Substitutions in a helical minibinder against a Carangaria CARD domain-containing protein

The binder covers a mostly helical surface of a CARD domain-containing protein from Carangaria, where leucine, valine and alanine side chains lie among acidic and basic residues. All structures and changes in binding described here come from computation, not experiment.

Target sequence: MTEEKLKSVRTQFVSRVSEPVLQKLLDKLLECGVITDDEMDLSGTAKRAAKARVVIDTVRRKGSEASSALISALCEEDQWLSTELNLT

Starting binder sequence: SMIEILKRIIKTLLKIMATLLDLIDRVERWKKENGGKDKEAQEAIDILKELEEEAFEKYLEVMEELVRVRAQ

Here is the predicted structure of the unmutated complex.
């Protein structure tokens, strides 16, 4: 269900998430083991939209635990966006 | 090295994705500003979205290969 929730909001996430928030999301996802060092290093070189696309679509494909971690991280780092996307 | 080659391919795929996302956004904006009904604009958007999806699928494939090479 959390994967499907991320899938339903992916376009809005990609268009609206800011670069500073994305960087904080990447840090949290690395710290909790959802993404690898390679994923962090390589996606970090991408422009904002591509970075956001890779983050949400790779994480949701990794399963419900990974998807919940991204949702929790977004709620912590951008309460406004998470509320607008109905992730709270 | 093979690792460096795979990393270069991944970075190139990310640049391609970024370019396609930008083009999609620009054509969508133009279409909306012009009444939202241009069929040729929508066809271009659909093609660009397909290409962007392909680039993402290739990104996943090359990332998997990088993992395999590192595990050796």
């Amino acid at each position: 269900m959390t994967e499907e929730k991320l899938k339903s909001v992916r376009t809005q996430f990609v268009s609206r998430v800011s670069e500073p928030v994305l960087q904080k999301l990447l840090d949290k996802l690395l710290e909790c083991g959802v993404i690898t060092d390679d994923e962090m290093d390589l996606s970090g070189t991408a422009k904002r939209a591509a970075k956001a696309r890779v983050v949400i679509d790779t994480v949701r494909r990794k399963g419900s635990e990974a998807s919940s971690a991204l949702i929790s991280a977004l709620c912590e780092e951008d309460q406004w966006l998470s509320t607008e996307l109905n992730l709270t | 090295s093979m690792i460096e080659i795979l990393k270069r391919i991944i970075k190139t795929l990310l640049k391609i994705m970024a370019t396609l996302l930008d083009l999609i956004d620009r054509v969508e904006r133009w279409k909306k500003e012009n009444g939202g009904k241009d069929k040729e604009a929508q066809e271009a958007i659909d093609i660009l979205k397909e290409l962007e999806e392909e680039a993402f699928e290739k990104y996943l494939e090359v990332m998997e290969e990088l993992v395999r090479v590192r595990a050796q």

The first helix of the 72-residue binder lies against target L42, A46, K47 and A49. The second covers the target from R53 to R61 and reaches D38, E39 and L42. Substitutions always refer to the binder. Each mutant is built from and compared with the baseline, the best design so far.

1. I10E with A18L is predicted to bind far more weakly. In the baseline, these first-helix residues touch target L42 and K47, respectively. The mutant has no reliable pose, so its contacts are unknown. A charge against the leucine or added bulk beside the K47 loop could be responsible.

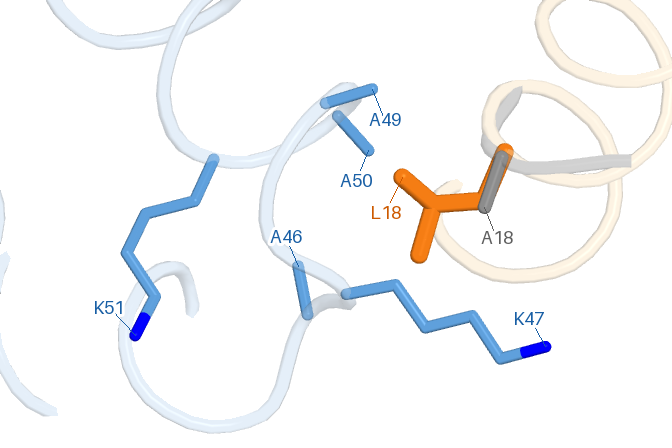
A18L laid onto the earlier pose near target A46 and K47, with the old side chain gray, the new one orange and target residues blue. The close-ups each come from a single predicted structure, whose polar contacts are dashed; the discussion ignores those that don't recur across predictions.

2. L14F with F56Y is expected to be a weaker binder. F14 keeps target A46 and adds V54. On the second helix, Y56 hydrogen-bonds to target D57 and the R53 backbone but gives up the phenylalanine's packing against V54, D57 and T58. The polar bonds may not repay the lost packing, although either substitution could contribute.

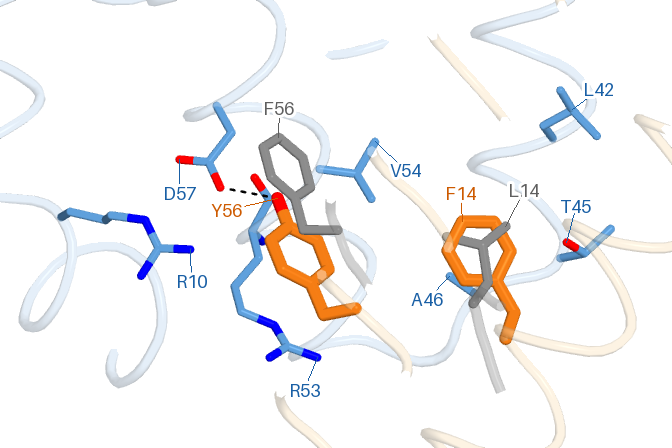
F56Y and L14F with target A46, R53, V54 and D57.

3. With K11R and L60K, the modelled interface deteriorates sharply. R11 rests on target L42 as the lysine did, whereas K60 only grazes target R61, against which the leucine packed. Placing a positive charge near that arginine is the likelier problem.

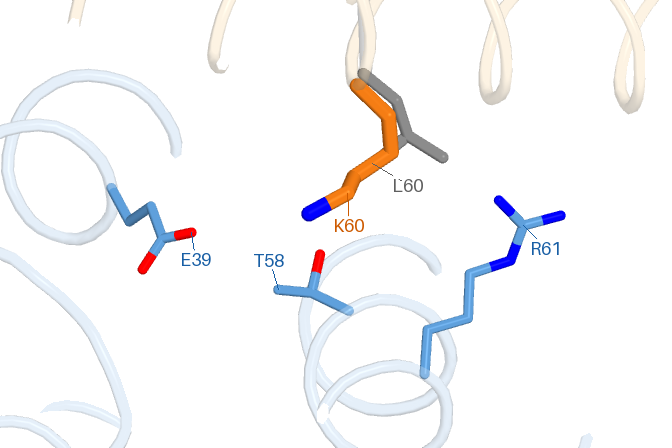
L60K with target E39, T58 and R61.

4. E33R with F56Y is computed to be strongly unfavorable. Position 33 makes no lasting target contact in either form. Y56 again hydrogen-bonds to target D57 and the R53 backbone while leaving V54 and T58. The repeated setback casts suspicion on the tyrosine, though the contacts do not clearly explain why it is larger here.

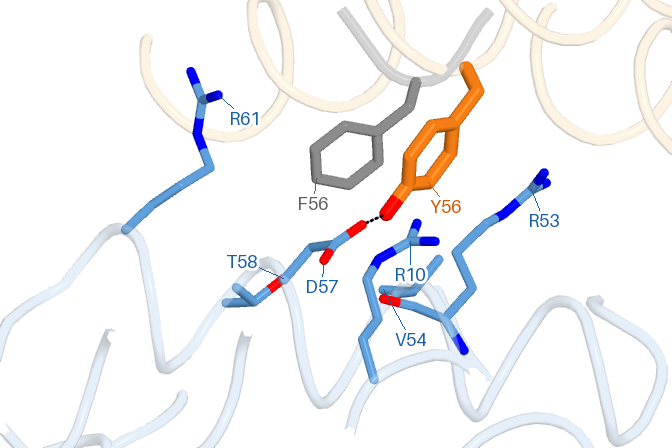
F56Y with target R53, V54, D57 and T58.

5. L21T with L66H is predicted to bind much more weakly. The leucines sit at opposite ends of the interface, against target A49 and D38, respectively. No dependable pose emerges. Both replacements are more polar and may sacrifice packing, but their effects cannot be separated.

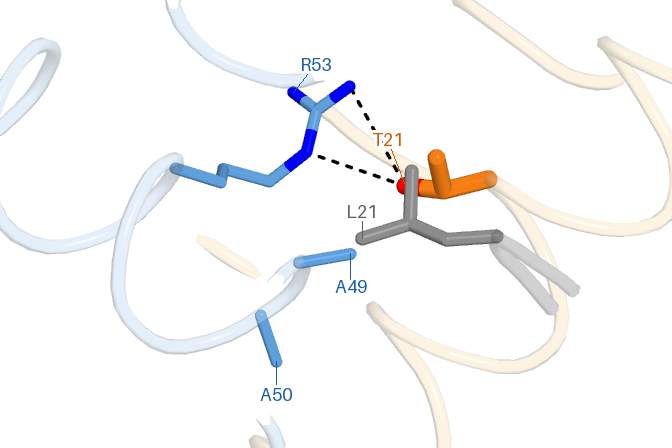
L21T with target A49, A50 and R53.

6. A18D with L60A is predicted to bind more tightly. D18 keeps the contact with target K47, adds A46 and hydrogen-bonds to the K47 backbone, plausibly because a short carboxylate suits an exposed loop amide. A60 still touches target R61. Binder M17 gains target R53 and V54, while binder F56 leaves R53 and T58. Both substitutions are carried forward, with neither tested alone.

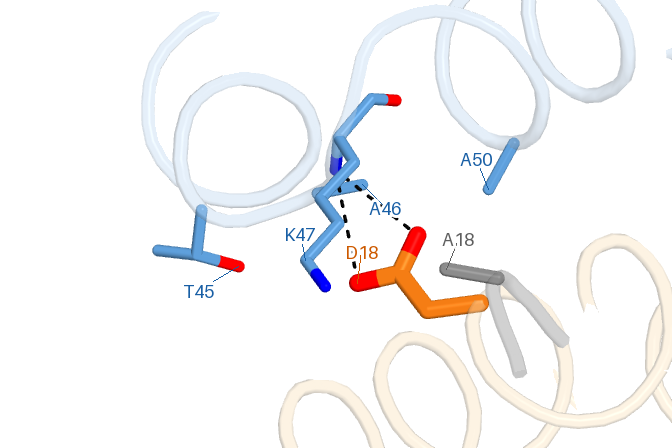
A18D with target T45, A46, K47 and A50.

7. Y59T with R70E is expected to be a far weaker binder. The short threonine loses the tyrosine's packing on target V54. Near the end of the second helix, E70 replaces a salt bridge to target D38 with two neighboring negative charges. Both changes look costly, and a new bridge from binder K7 to D38 apparently cannot compensate.

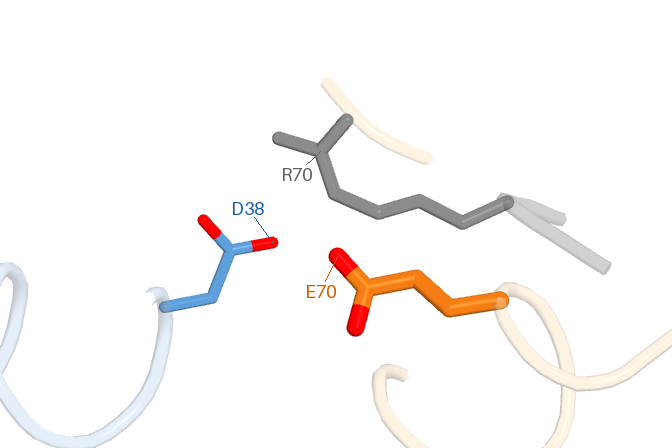
R70E with target D38.

8. With E52M and V67E, the modelled interface improves. M52 gives up the salt bridge to target R53 but still packs against it, as a flexible nonpolar chain can along an arginine. E67 reaches target T36, whereas the valine had no stable partner, and binder F56 regains target T58. The gain cannot be assigned to one substitution, and both enter the baseline.

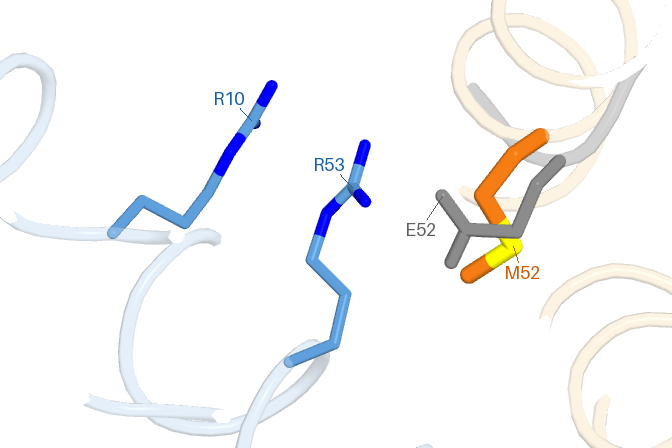
E52M with target R10 and R53.

9. L14K with D18Y is computed to be highly unfavorable. Baseline L14 packs against target L42 and A46, and D18 bonds to the target K47 backbone. The mutant's placement is too uncertain to give contacts. It probably suffers from a charge in a nonpolar site, the removal of the carboxylate, or both.

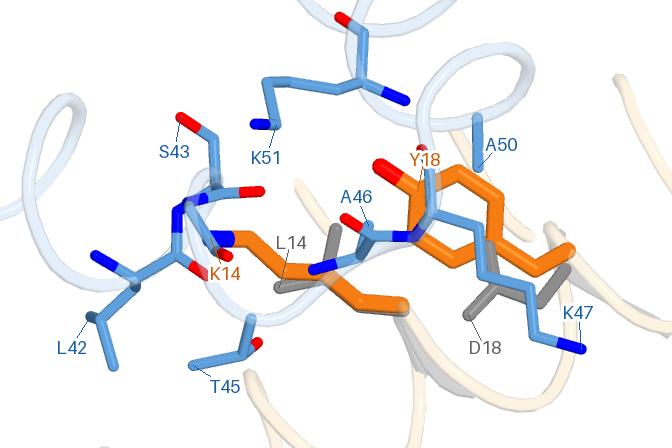
D18Y and L14K laid onto the earlier pose near target L42, A46 and K47.

10. L14E with E64Y is predicted to bind far more weakly. These replace the leucine against target L42 and A46 and the glutamate paired with target R61. Again the pose is unresolved. Both charges at position 14 now accompany large losses, suggesting a need for a nonpolar residue, although each came with another substitution.

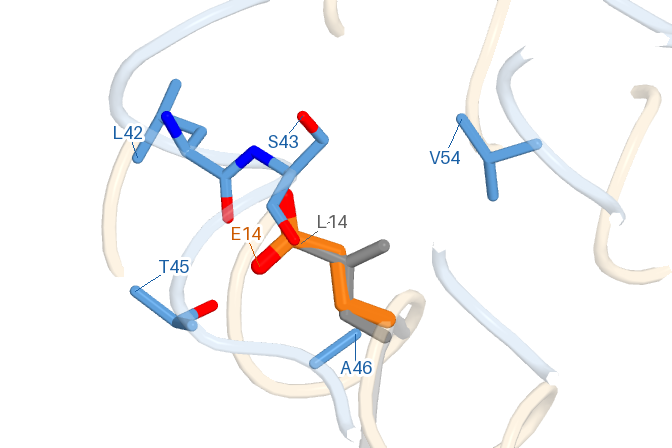
L14E laid onto the earlier pose near target L42, A46 and V54.

11. M17V with D18Y is expected to be a weaker binder. V17 scarcely reaches target V54, which the methionine packed against. Y18 loses the K47 backbone bond and spreads over target L42, S43, A46, A50 and V54. The binder shifts, and its K7, I10 and K11 all leave L42. The ring may gain its contacts by displacing the helix.

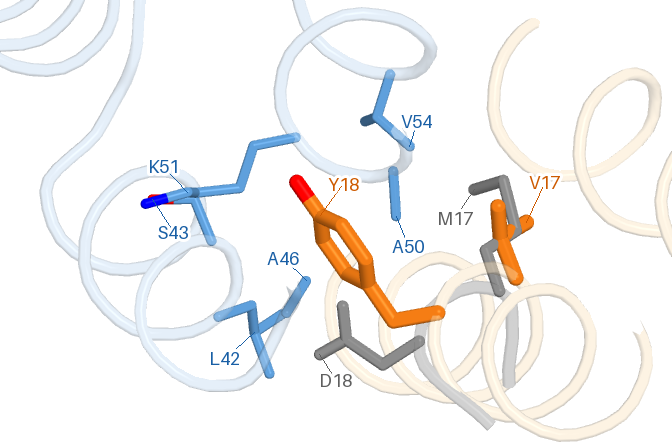
D18Y and M17V near target L42, A46, A50 and V54, with the old binder laid onto the new pose.

12. With L21F and M52F, the modelled interface deteriorates. F21 retains target A49 and A50 and adds target V14 and R53, while F52 packs on R53 as the methionine did. Binder F56 loses target T58. The contacts offer no clear explanation, though two rigid rings might crowd the arginine.

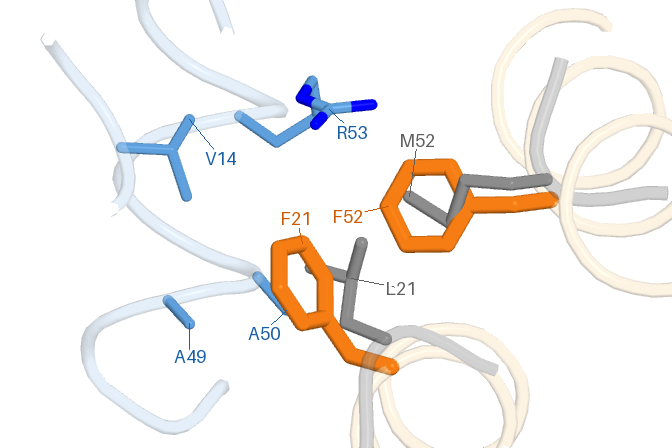
L21F and M52F with target V14, A49, A50 and R53.

13. L14F with L66I leaves predicted binding about the same. F14 keeps target L42 and A46 and extends to S43, T45 and V54. I66 only brushes target D38 and L42, where the leucine packed on D38. Position 14 seems to accept a larger nonpolar residue, which points further toward F56Y as the liability in mutant 2.

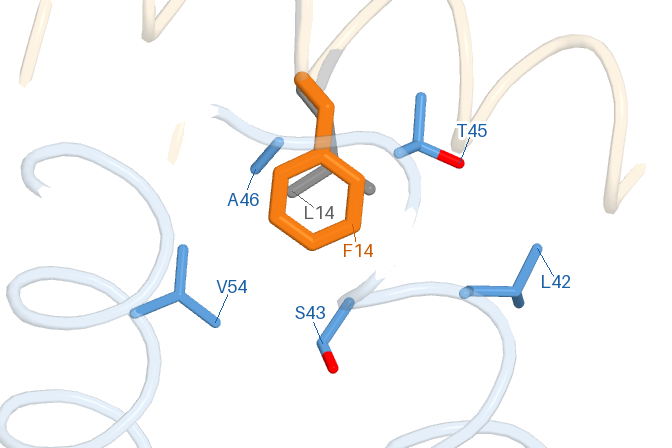
L14F with target L42, S43, T45, A46 and V54.

14. E53P with Y59H is computed to be very unfavorable. Binder E53 formed salt bridges with target R10 and R53, and Y59 covered target V54. The mutant cannot be placed reliably. Proline removes the charge and probably disrupts the second helix, while histidine offers the valine a smaller, more polar ring.

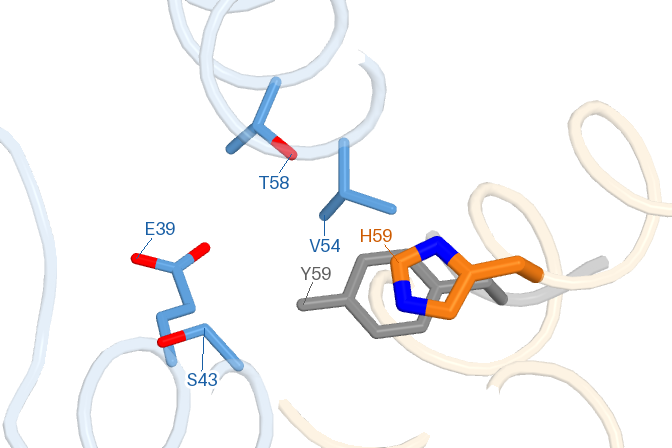
Y59H with target E39, S43, V54 and T58.

15. With I10V and K11E, the modelled interface is about as good as before. Both positions still pack on target L42, and E11 also touches target T45. Tolerance of the charge reversal suggests that position 11 contributes mainly through the carbon portion of its side chain. The baseline is retained.

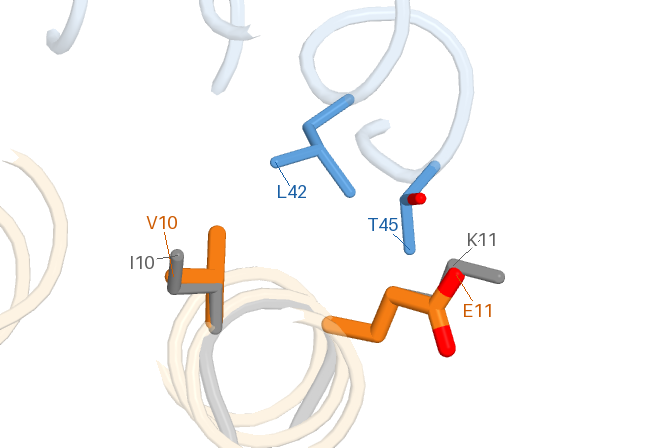
K11E and I10V with target L42 and T45.

16. A60V with E65M is computed to be roughly neutral. V60 touches target R61 as the alanine did, and position 65 has no persistent target contact before or after. Binder F56 loses target T58 without evident cost, so that contact alone probably does not explain mutant 12.

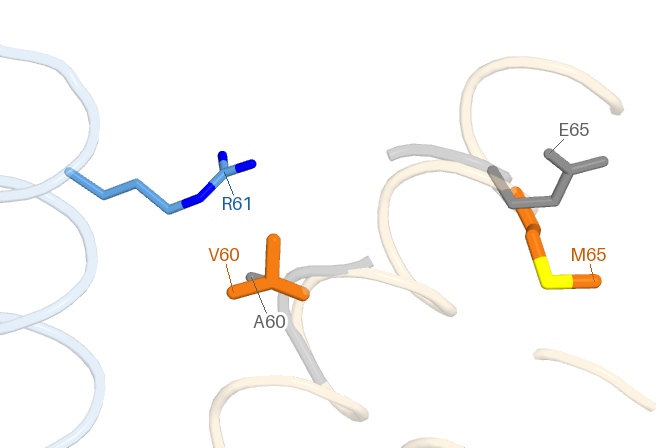
A60V and E65M with target R61.

17. E53D with E67D is expected to bind about as well as the baseline. D53 preserves the salt bridges to target R10 and R53 and no longer sits close to the negative target D57. D67 loses target T36 and approaches the negative target D38. Relief of one repulsion may offset the creation of another.

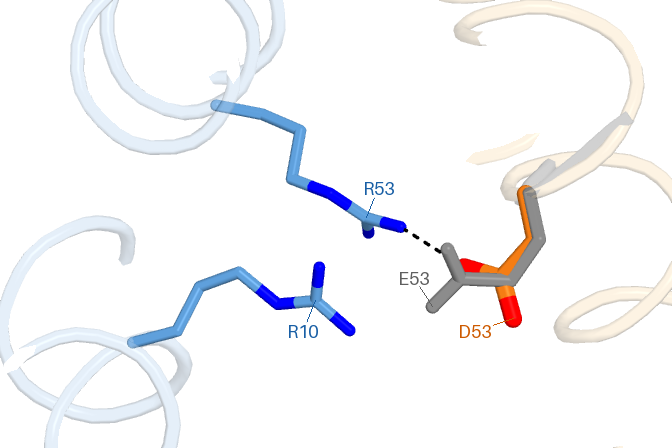
E53D with target R10 and R53.

18. K11R with A60S makes little difference to predicted binding. R11 stays on target L42 and S60 on target R61, while binder F56 loses target T58. Since K11R is tolerated here, L60K is the more probable cause of the loss in mutant 3, although the baselines differ.

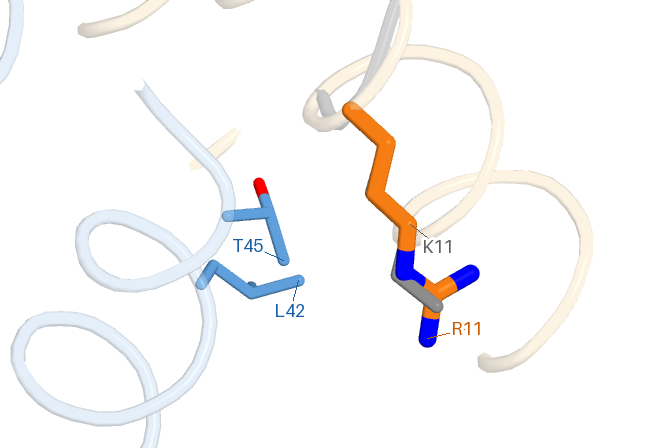
K11R with target L42 and T45.

The best design overall is mutant 8, which carries A18D, E52M, L60A and V67E. It has a confidently modelled interface and is predicted to bind far more tightly than the starting design.

Final binder sequence: SMIEILKRIIKTLLKIMDTLLDLIDRVERWKKENGGKDKEAQEAIDILKELMEEAFEKYAEVMEELERVRAQ

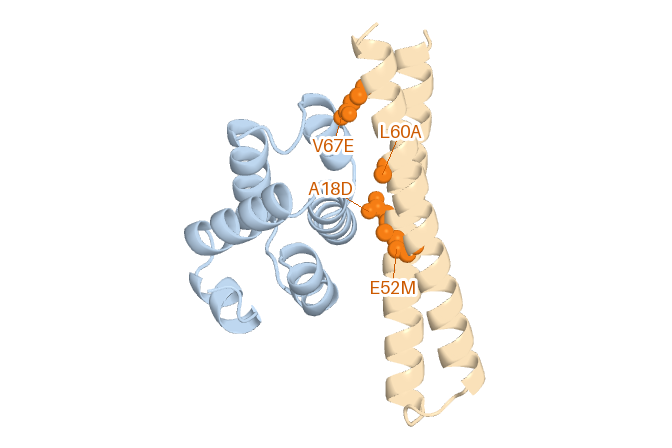
The final complex, with the target pale blue, the binder pale orange and side chains that differ from the start as orange spheres.

The predictions favor nonpolar cover for target L42, A46, A49, A50 and V54. On the binder, this means isoleucine or valine at 10, leucine or phenylalanine at 14, methionine at 17, leucine at 21, phenylalanine at 56 and tyrosine at 59, with M63 also against target L42. Position 11 accepts either charge.

Around this core, the predictions favor binder D18 at the target K47 backbone, an acidic residue at binder 53 facing target R10 and R53, binder E57 and E64 facing target R61, and binder R70 facing target D38. Methionine suits position 52, glutamate at 67 reaches target T36, and a small uncharged residue suits position 60.

Because substitutions came in pairs, what to avoid is inferred: charge at binder positions 10 or 14, bulk at 18, tyrosine at 56, proline at 53, smaller polar residues at 59, and like charges facing the target at 60 or 70. Extra contacts from larger rings do not by themselves improve predicted binding.